# Side-chain requirements for a nanobody against XisI

A binder to this site on XisI, a protein from the Terrabacteria group, faces a mixed chemical problem. Helices and adjoining loops place aliphatic and aromatic side chains beside acidic and basic ones. Covering the nonpolar groups is generally favourable, but covering a charge strips away its water and is costly unless a polar partner is supplied.

Target sequence: MVRIEEVKTEQYRQYVIDLVKRYVGYKPRYGEVELEAVMDHEHGHYEVITIGWENDERVHGCLLHIDLKDNKLWIQHDGTDAGIANLLVEMGVPKEDIVLGFQPLYKRPYTGFAVN

Starting nanobody (VHH): DVQLVESGGGLVQAGGSLRVSCAASGRPGSLITMGWFRQAPGKEREFVAAINWFLDKPYYADSVKGRFTISRDSAKNTVYLQMNSLKPEDTAVYYCAASSRSLGDLATAASAYKYWGQGTQVTVSS

Modelled complex:
Amino acid sequence: MVRIEEVKTEQYRQYVIDLVKRYVGYKPRYGEVELEAVMDHEHGHYEVITIGWENDERVHGCLLHIDLKDNKLWIQHDGTDAGIANLLVEMGVPKEDIVLGFQPLYKRPYTGFAVN
Amino acid sequence: DVQLVESGGGLVQAGGSLRVSCAASGRPGSLITMGWFRQAPGKEREFVAAINWFLDKPYYADSVKGRFTISRDSAKNTVYLQMNSLKPEDTAVYYCAASSRSLGDLATAASAYKYWGQGTQVTVSS
């Protein structure tokens, strides 16, 4: 019986989907490196993956990883320059609903975001 | 890695209108804030307008509020500046600028922008 929480959680999901879609973009693939969206709506995992080659070196990594978990947005990795946590706040997500998952637990109380 | 190309400049009579465009290429999806600055001969570059790709909250210099409108087209990775009621004082080279960050109030500071276009001349004759 938490219909407000369900609406809020779906709003957060849409914000994350919009972020992921913006990063993978509409531009054609350039060179040997591309960005790929991986969206698991069932378990709340949202990623932007870098895949390709730079000369003879394999490029494979995570640019952005956000989980929707326990009605909060967990930033597991932010390889962007954007400062994704602050962008989500500007979009309307309260700081208490954002967890900096890439920070160890003992540091989280000092970030201004949720600990858990 | 990001390239910005302005277009649409030209000569226009005072009171007229003109639209300039800035197309982003390379990795435009990494850009969060895009804006316009202008520089008249002998003057410092000044802020005109800026917009965030995820927020519907444009910023304008006081000198252009009500006359200029900034907008964006996500499909084309392009921002536009619609300039109405042009005055001779609007004559300048207009530069597109972009940042990979959400800038907030810093959107008015040229030093906050990493990527710049080459500029497009706008000339308003009296």

All structures here are modelled, and every stated effect on binding comes from a computed interface score rather than an experiment. Residues are numbered sequentially along each chain, not by an antibody scheme.

In the starting model, the binder's CDR1 touches target R22 and A82, and framework N77 also reaches target R22. CDR2 lies against target L19, R22, L87, E90 and M91, while CDR3 hydrogen-bonds to target A82 and E90. Each variant changes the binder and is compared with the template, the best design up to that point.

## 1. R101K + A107Y

Both positions lie in CDR3. R101 grazes target D81 and A82, and A107 has no steady contact.

The variant is superior by the score and becomes the template. K101 hydrogen-bonds to the backbone of target D81, while Y107 stays off the target. The pose also shifts, and CDR2 gains hydrogen bonds to target E90: N52 and Y59 to the residue itself, K57 specifically to its backbone. Better pairing of this glutamate may explain the gain, but the two changes cannot be separated.

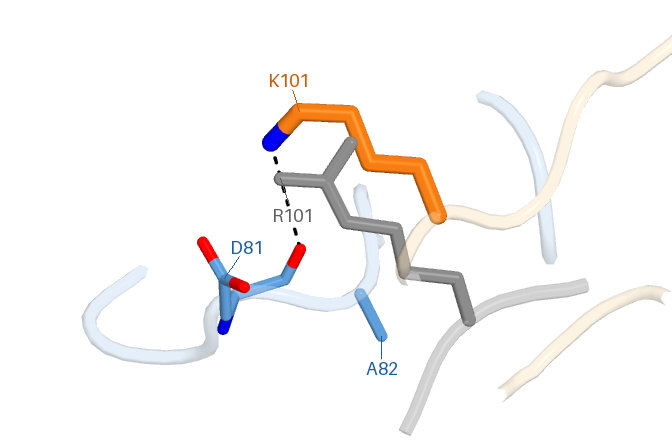
R101K beside target D81 and A82, with the old side chain gray, the new one orange and target residues blue. Dashes in these pictures mark polar contacts in a single prediction; the text follows the consensus of the predictions, so the two can differ.

## 2. G29D + W53L

G29 in CDR1 makes no steady contact, and since the shift in pose neither does W53 in CDR2.

By the score this pair is superior, and both changes are kept. Binder D29 just reaches target Y26, and L53 remains out of contact. So little new contact does not account for the improvement.

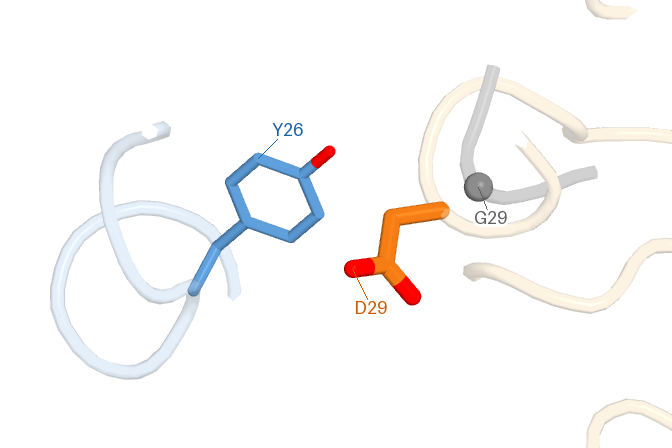
G29D with target Y26.

## 3. N52D + L55F + Y59F

All three sit in CDR2. N52 and Y59 hydrogen-bond to target E90, and L55 rests against target L87, E90 and M91.

The result is far inferior, with no reliable pose, and the template stands. Aspartate would bring a negative charge up to the glutamate, and F59 lacks the hydroxyl that bonded to it. F55 may also be too bulky for its place. Any of these could be responsible.

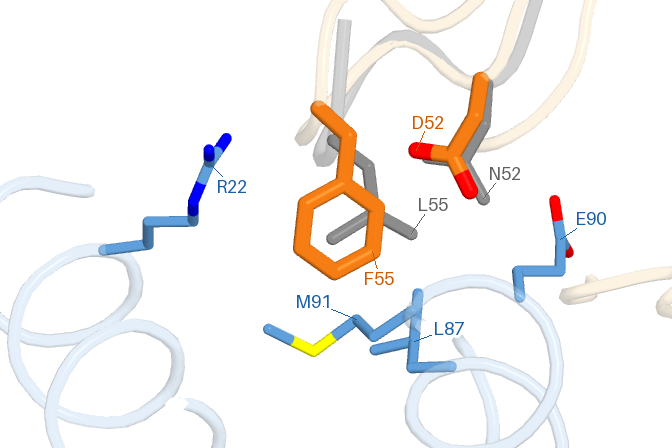
L55F and N52D placed in the template's pose, with target R22, L87, E90 and M91.

## 4. D29W + K101R

Binder D29 lightly touches target Y26, and K101 bonds to the backbone of target D81.

The score ranks this variant far inferior, and it is discarded. The model finds no convincing placement. Arginine keeps the charge, but its broad guanidinium group may not reproduce the lysine's bond. Alternatively, tryptophan may crowd the edge of the site.

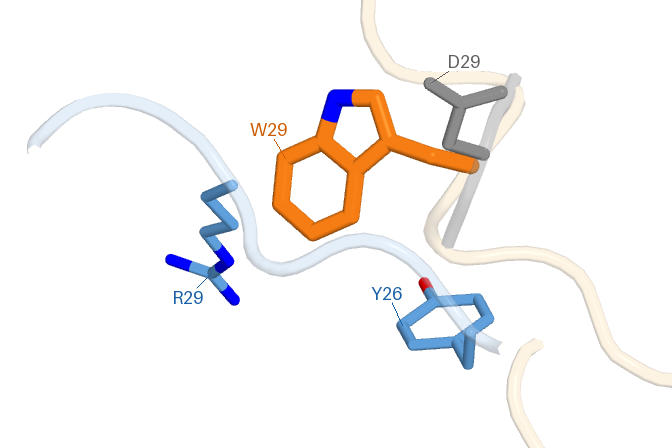
D29W placed in the template's pose, with target Y26 and R29.

## 5. D29G + K101R + Y107A

Three positions revert to their starting residues. D29 brushes target Y26, K101 bonds to target D81, and Y107 touches nothing steadily.

This combination is far inferior by the score and yields no dependable pose, so the template is retained. Like the previous variant, it loses both D29 and K101. Since an earlier template managed with G29, suspicion falls more on the arginine, although it is not isolated.

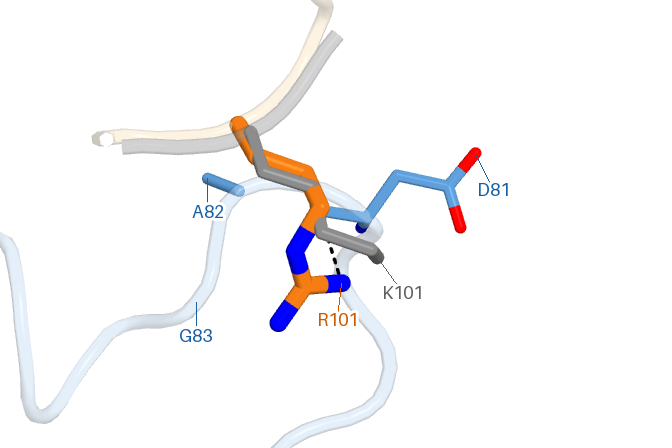
K101R with target D81, A82 and G83.

## 6. P58T + S100T

P58 in CDR2 has no steady contact, while S100 in CDR3 skims target D81 and A82.

The variant proves superior by the score and replaces the template. Neither threonine alters the contacts at its position. An effect on loop shape is conceivable, but the interface itself offers no explanation.

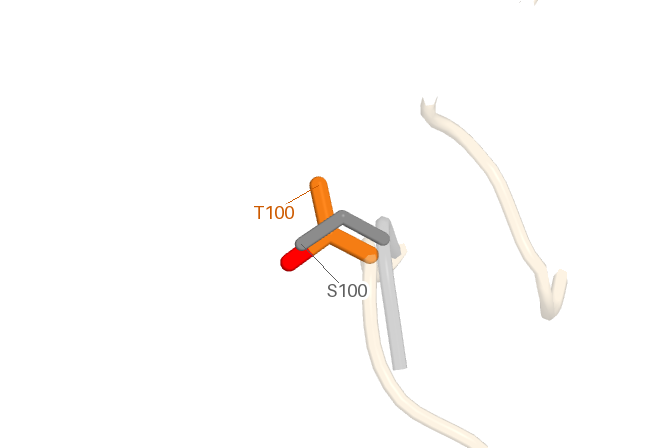
S100T, with no target residue near enough to be drawn.

## 7. S99T + A109E + A112L

None of these three CDR3 residues touches the target steadily.

Together the changes are superior by the score, and all are carried forward. The new side chains also stay clear of the target, yet the loop's contacts rearrange. T100 gains a hydrogen bond and K101 a salt bridge to target D81, while binder L103 and G104 lose backbone hydrogen bonds to target E90. The benefit is probably indirect, arising from how the loop sits.

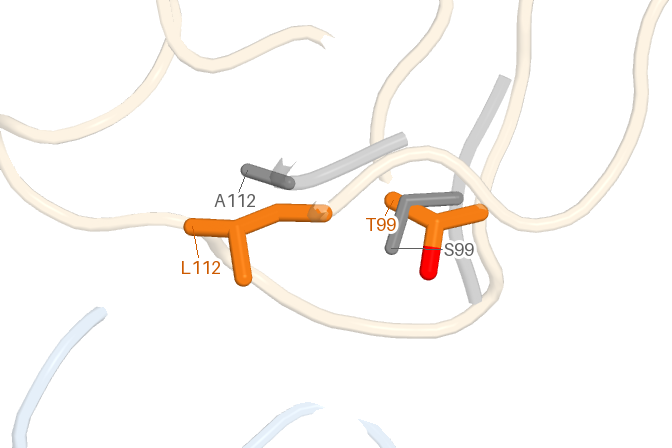
S99T and A112L, with no target residue in drawing range.

## 8. T100I + L103W

Within CDR3, T100 hydrogen-bonds to target D81, and L103 makes only glancing contact with target N86 and E90.

The score places this variant as inferior, and it is set aside. I100 merely grazes target D81 and A82, and the K101 salt bridge disappears. W103 gains no contact for its extra bulk. Isoleucine is branched like threonine but has no hydroxyl, so poorer pairing of target D81 is a plausible cause.

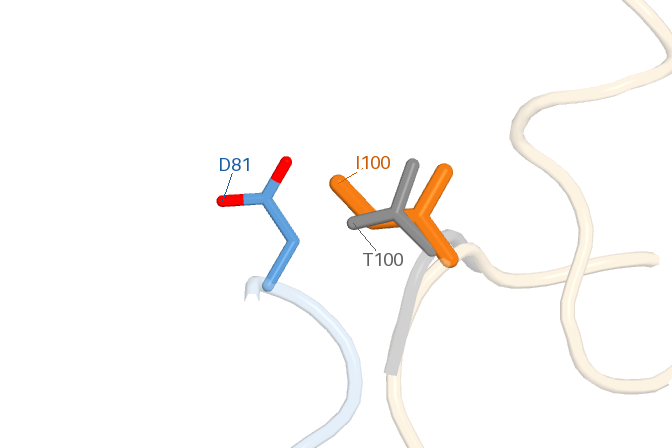
T100I with target D81.

## 9. K57I + L106R

K57 in CDR2 hydrogen-bonds to the backbone of target E90. L106 in CDR3 has no steady contact.

This variant is superior by the score and is adopted. I57 packs against target E90, R106 remains off the target, and binder D29 gains a backbone hydrogen bond to target Y26. With N52 and Y59 already supplying polar partners, the glutamate may be well served by a nonpolar neighbour, though R106 could also contribute indirectly.

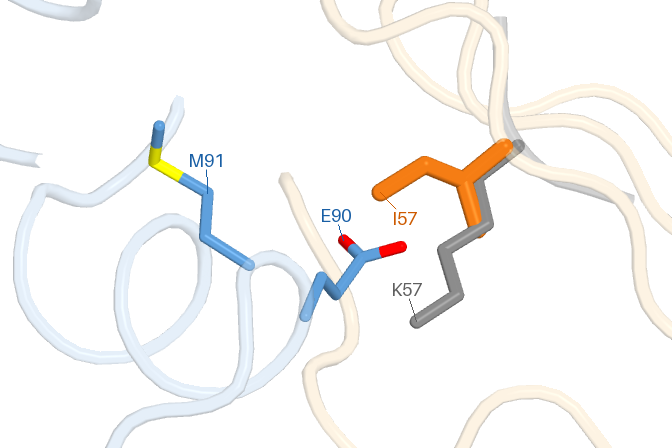
K57I with target E90 and M91.

## 10. L55G + S102Y

L55 in CDR2 now packs against target R22, L87 and M91. S102 in CDR3 nestles against target N86 and L87 and hydrogen-bonds to their backbones and to target E90. Its own backbone bonds to target A82 and N86.

By the score the variant is far inferior, and without a credible pose it is dropped. Glycine would leave a nonpolar patch uncovered, while tyrosine is probably too large for the serine's close-fitting niche.

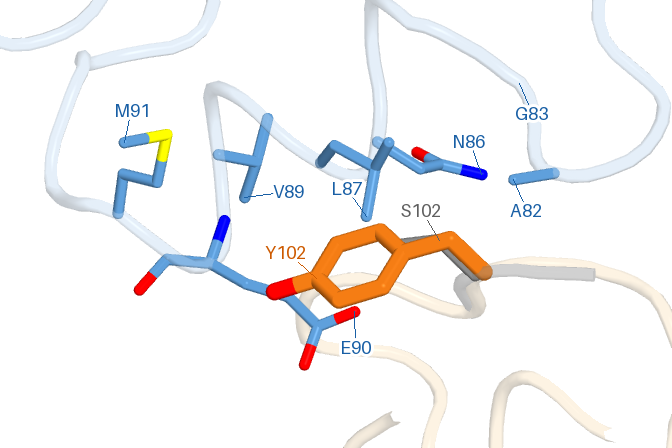
S102Y placed in the template's pose, with target A82, G83, N86, L87, V89, E90 and M91.

## 11. F54D + L55D + S102H

F54 in CDR2 lies against target R22, Y23, Y26 and L87, with a backbone hydrogen bond to target R22. L55 covers the adjacent patch, and S102 holds its network around target N86.

The outcome is far inferior by the score, and the template is unchanged. No pose is predicted with confidence. Two carboxylates on a largely nonpolar surface would be costly to desolvate, even near an arginine, and histidine may overfill the serine's space.

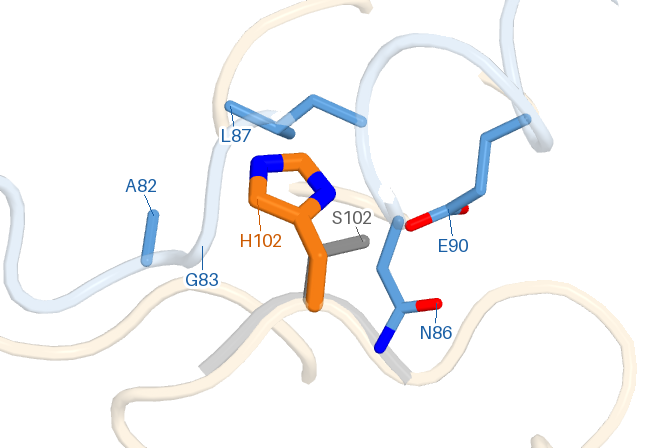
S102H placed in the template's pose, with target A82, G83, N86, L87 and E90.

## 12. L55S + Y59E

In CDR2, L55 contacts target R22, L87 and M91, while Y59 both packs against and hydrogen-bonds to target E90.

The pair scores as far inferior and is not kept. The binder has no settled placement. Serine probably covers too little of the nonpolar patch, and E59 would be expected to repel the target's glutamate.

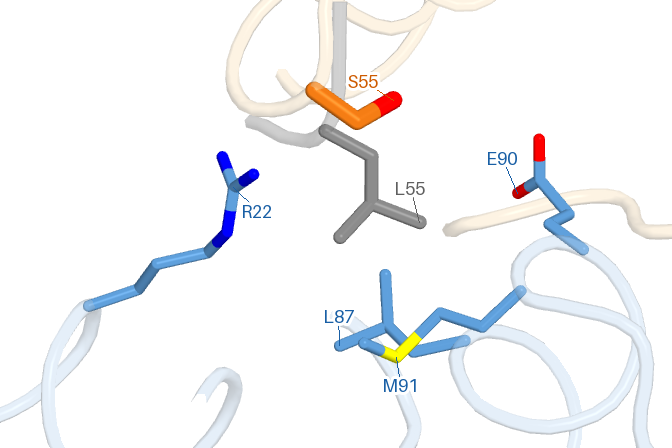
L55S placed in the template's pose, with target R22, L87, E90 and M91.

## 13. L55E + Y59W

The same two CDR2 residues change: L55 on target R22, L87 and M91, and Y59 on target E90.

This variant, too, is far inferior by the score, lacks a trustworthy pose and is discarded. E55 would put an acid on nonpolar surface near target E90, and tryptophan cannot place a donor where the tyrosine hydroxyl was. Larger, smaller and acidic replacements for L55 have all fared badly, but always alongside other changes.

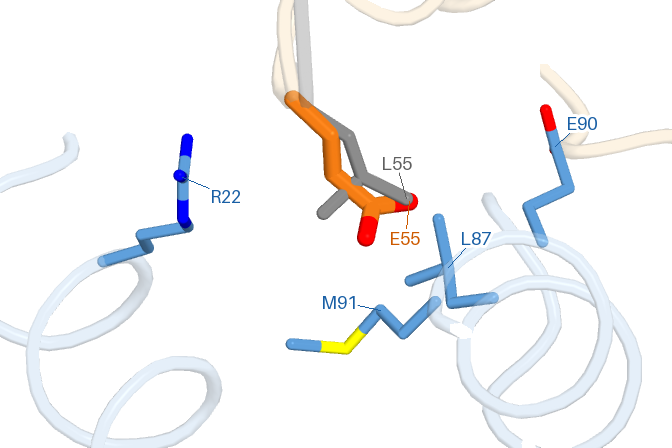
L55E placed in the template's pose, with target R22, L87, E90 and M91.

## 14. P28L + F54L

P28 in CDR1 no longer has a steady contact. F54 in CDR2 sits among target R22, Y23, Y26 and L87.

The score finds the variant far inferior, so the template remains. The binder takes a different pose, in which L54 lies against target R3, E6, V7 and E10 and L28 makes no steady contact. Hydrophobicity alone may not suffice at position 54, where a flat ring suits the target's tyrosines and arginine. Losing the proline could also have altered CDR1.

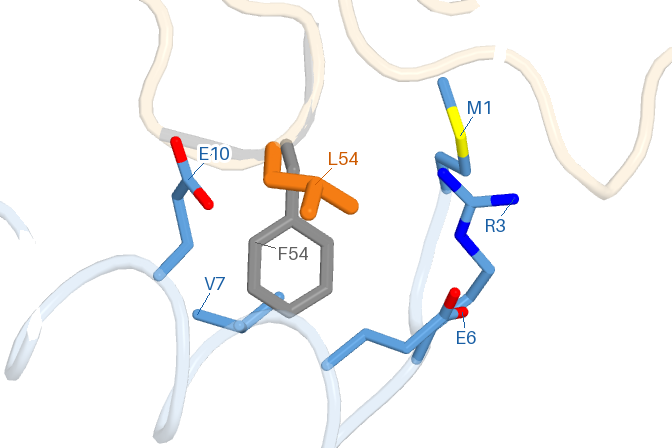
F54L with target M1, R3, E6, V7 and E10, the template laid onto the variant's pose.

## 15. R27Q + N52K

R27 in CDR1 has no steady contact. N52 in CDR2 packs against target E90 and hydrogen-bonds to it.

Far inferior by the score, the variant gives no secure pose and is not adopted. Lysine complements the glutamate's charge but may be too long for this position. With aspartate also unsuccessful, a short neutral donor seems preferred, although neither replacement is tested alone.

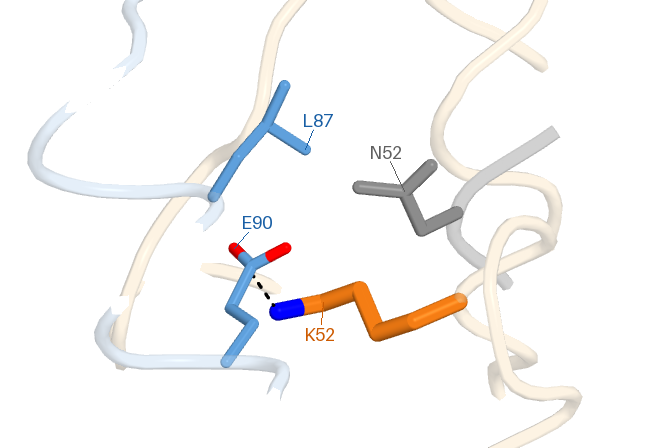
N52K with target L87 and E90.

## What the site favours

The best design is variant 9, which is far superior to the start by the score and has a confidently predicted interface. It carries G29D + W53L + K57I + P58T + S99T + S100T + R101K + L106R + A107Y + A109E + A112L.

Final sequence: DVQLVESGGGLVQAGGSLRVSCAASGRPDSLITMGWFRQAPGKEREFVAAINLFLDITYYADSVKGRFTISRDSAKNTVYLQMNSLKPEDTAVYYCAATTKSLGDRYTEASLYKYWGQGTQVTVSS

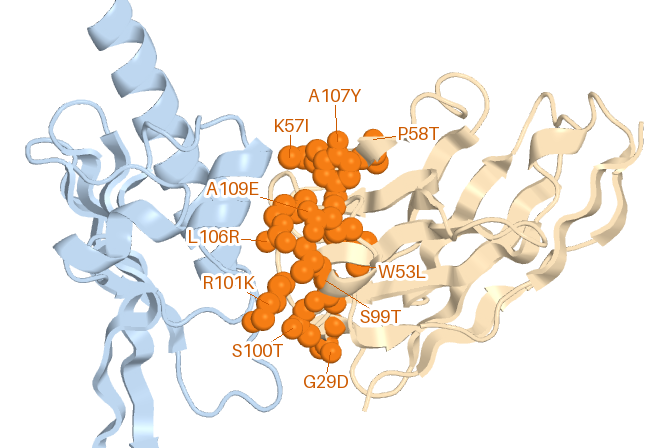
The final complex, with the target pale blue, the binder pale orange and side chains that differ from the start as orange spheres.

The predictions favour a nonpolar centre in CDR2: an aromatic ring at position 54 against target R22, Y23, Y26 and L87, and leucine at 55 over target L87 and M91. Beside it, target E90 is best met by neutral hydrogen-bond donors, namely binder N52, Y59 and S102, with I57 packed alongside. Position 102 appears to need a small hydroxyl side chain that lets CDR3 approach target A82, N86 and L87.

At the rim, the models favour lysine at 101 for the backbone of target D81 and a hydroxyl side chain at 100, although the bond from T100 is not a steady feature of the final model. Binder I32 covers target A82. Binder D29 bonds to target Y26 and forms a salt bridge with target R29, while binder D105 forms another with target K95.

The predictions disfavour acids on the nonpolar patch or facing target E90, bulk at 102, loss of the ring at 54, and probably arginine at 101. Because every variant combines changes, these preferences are inferences rather than isolated effects.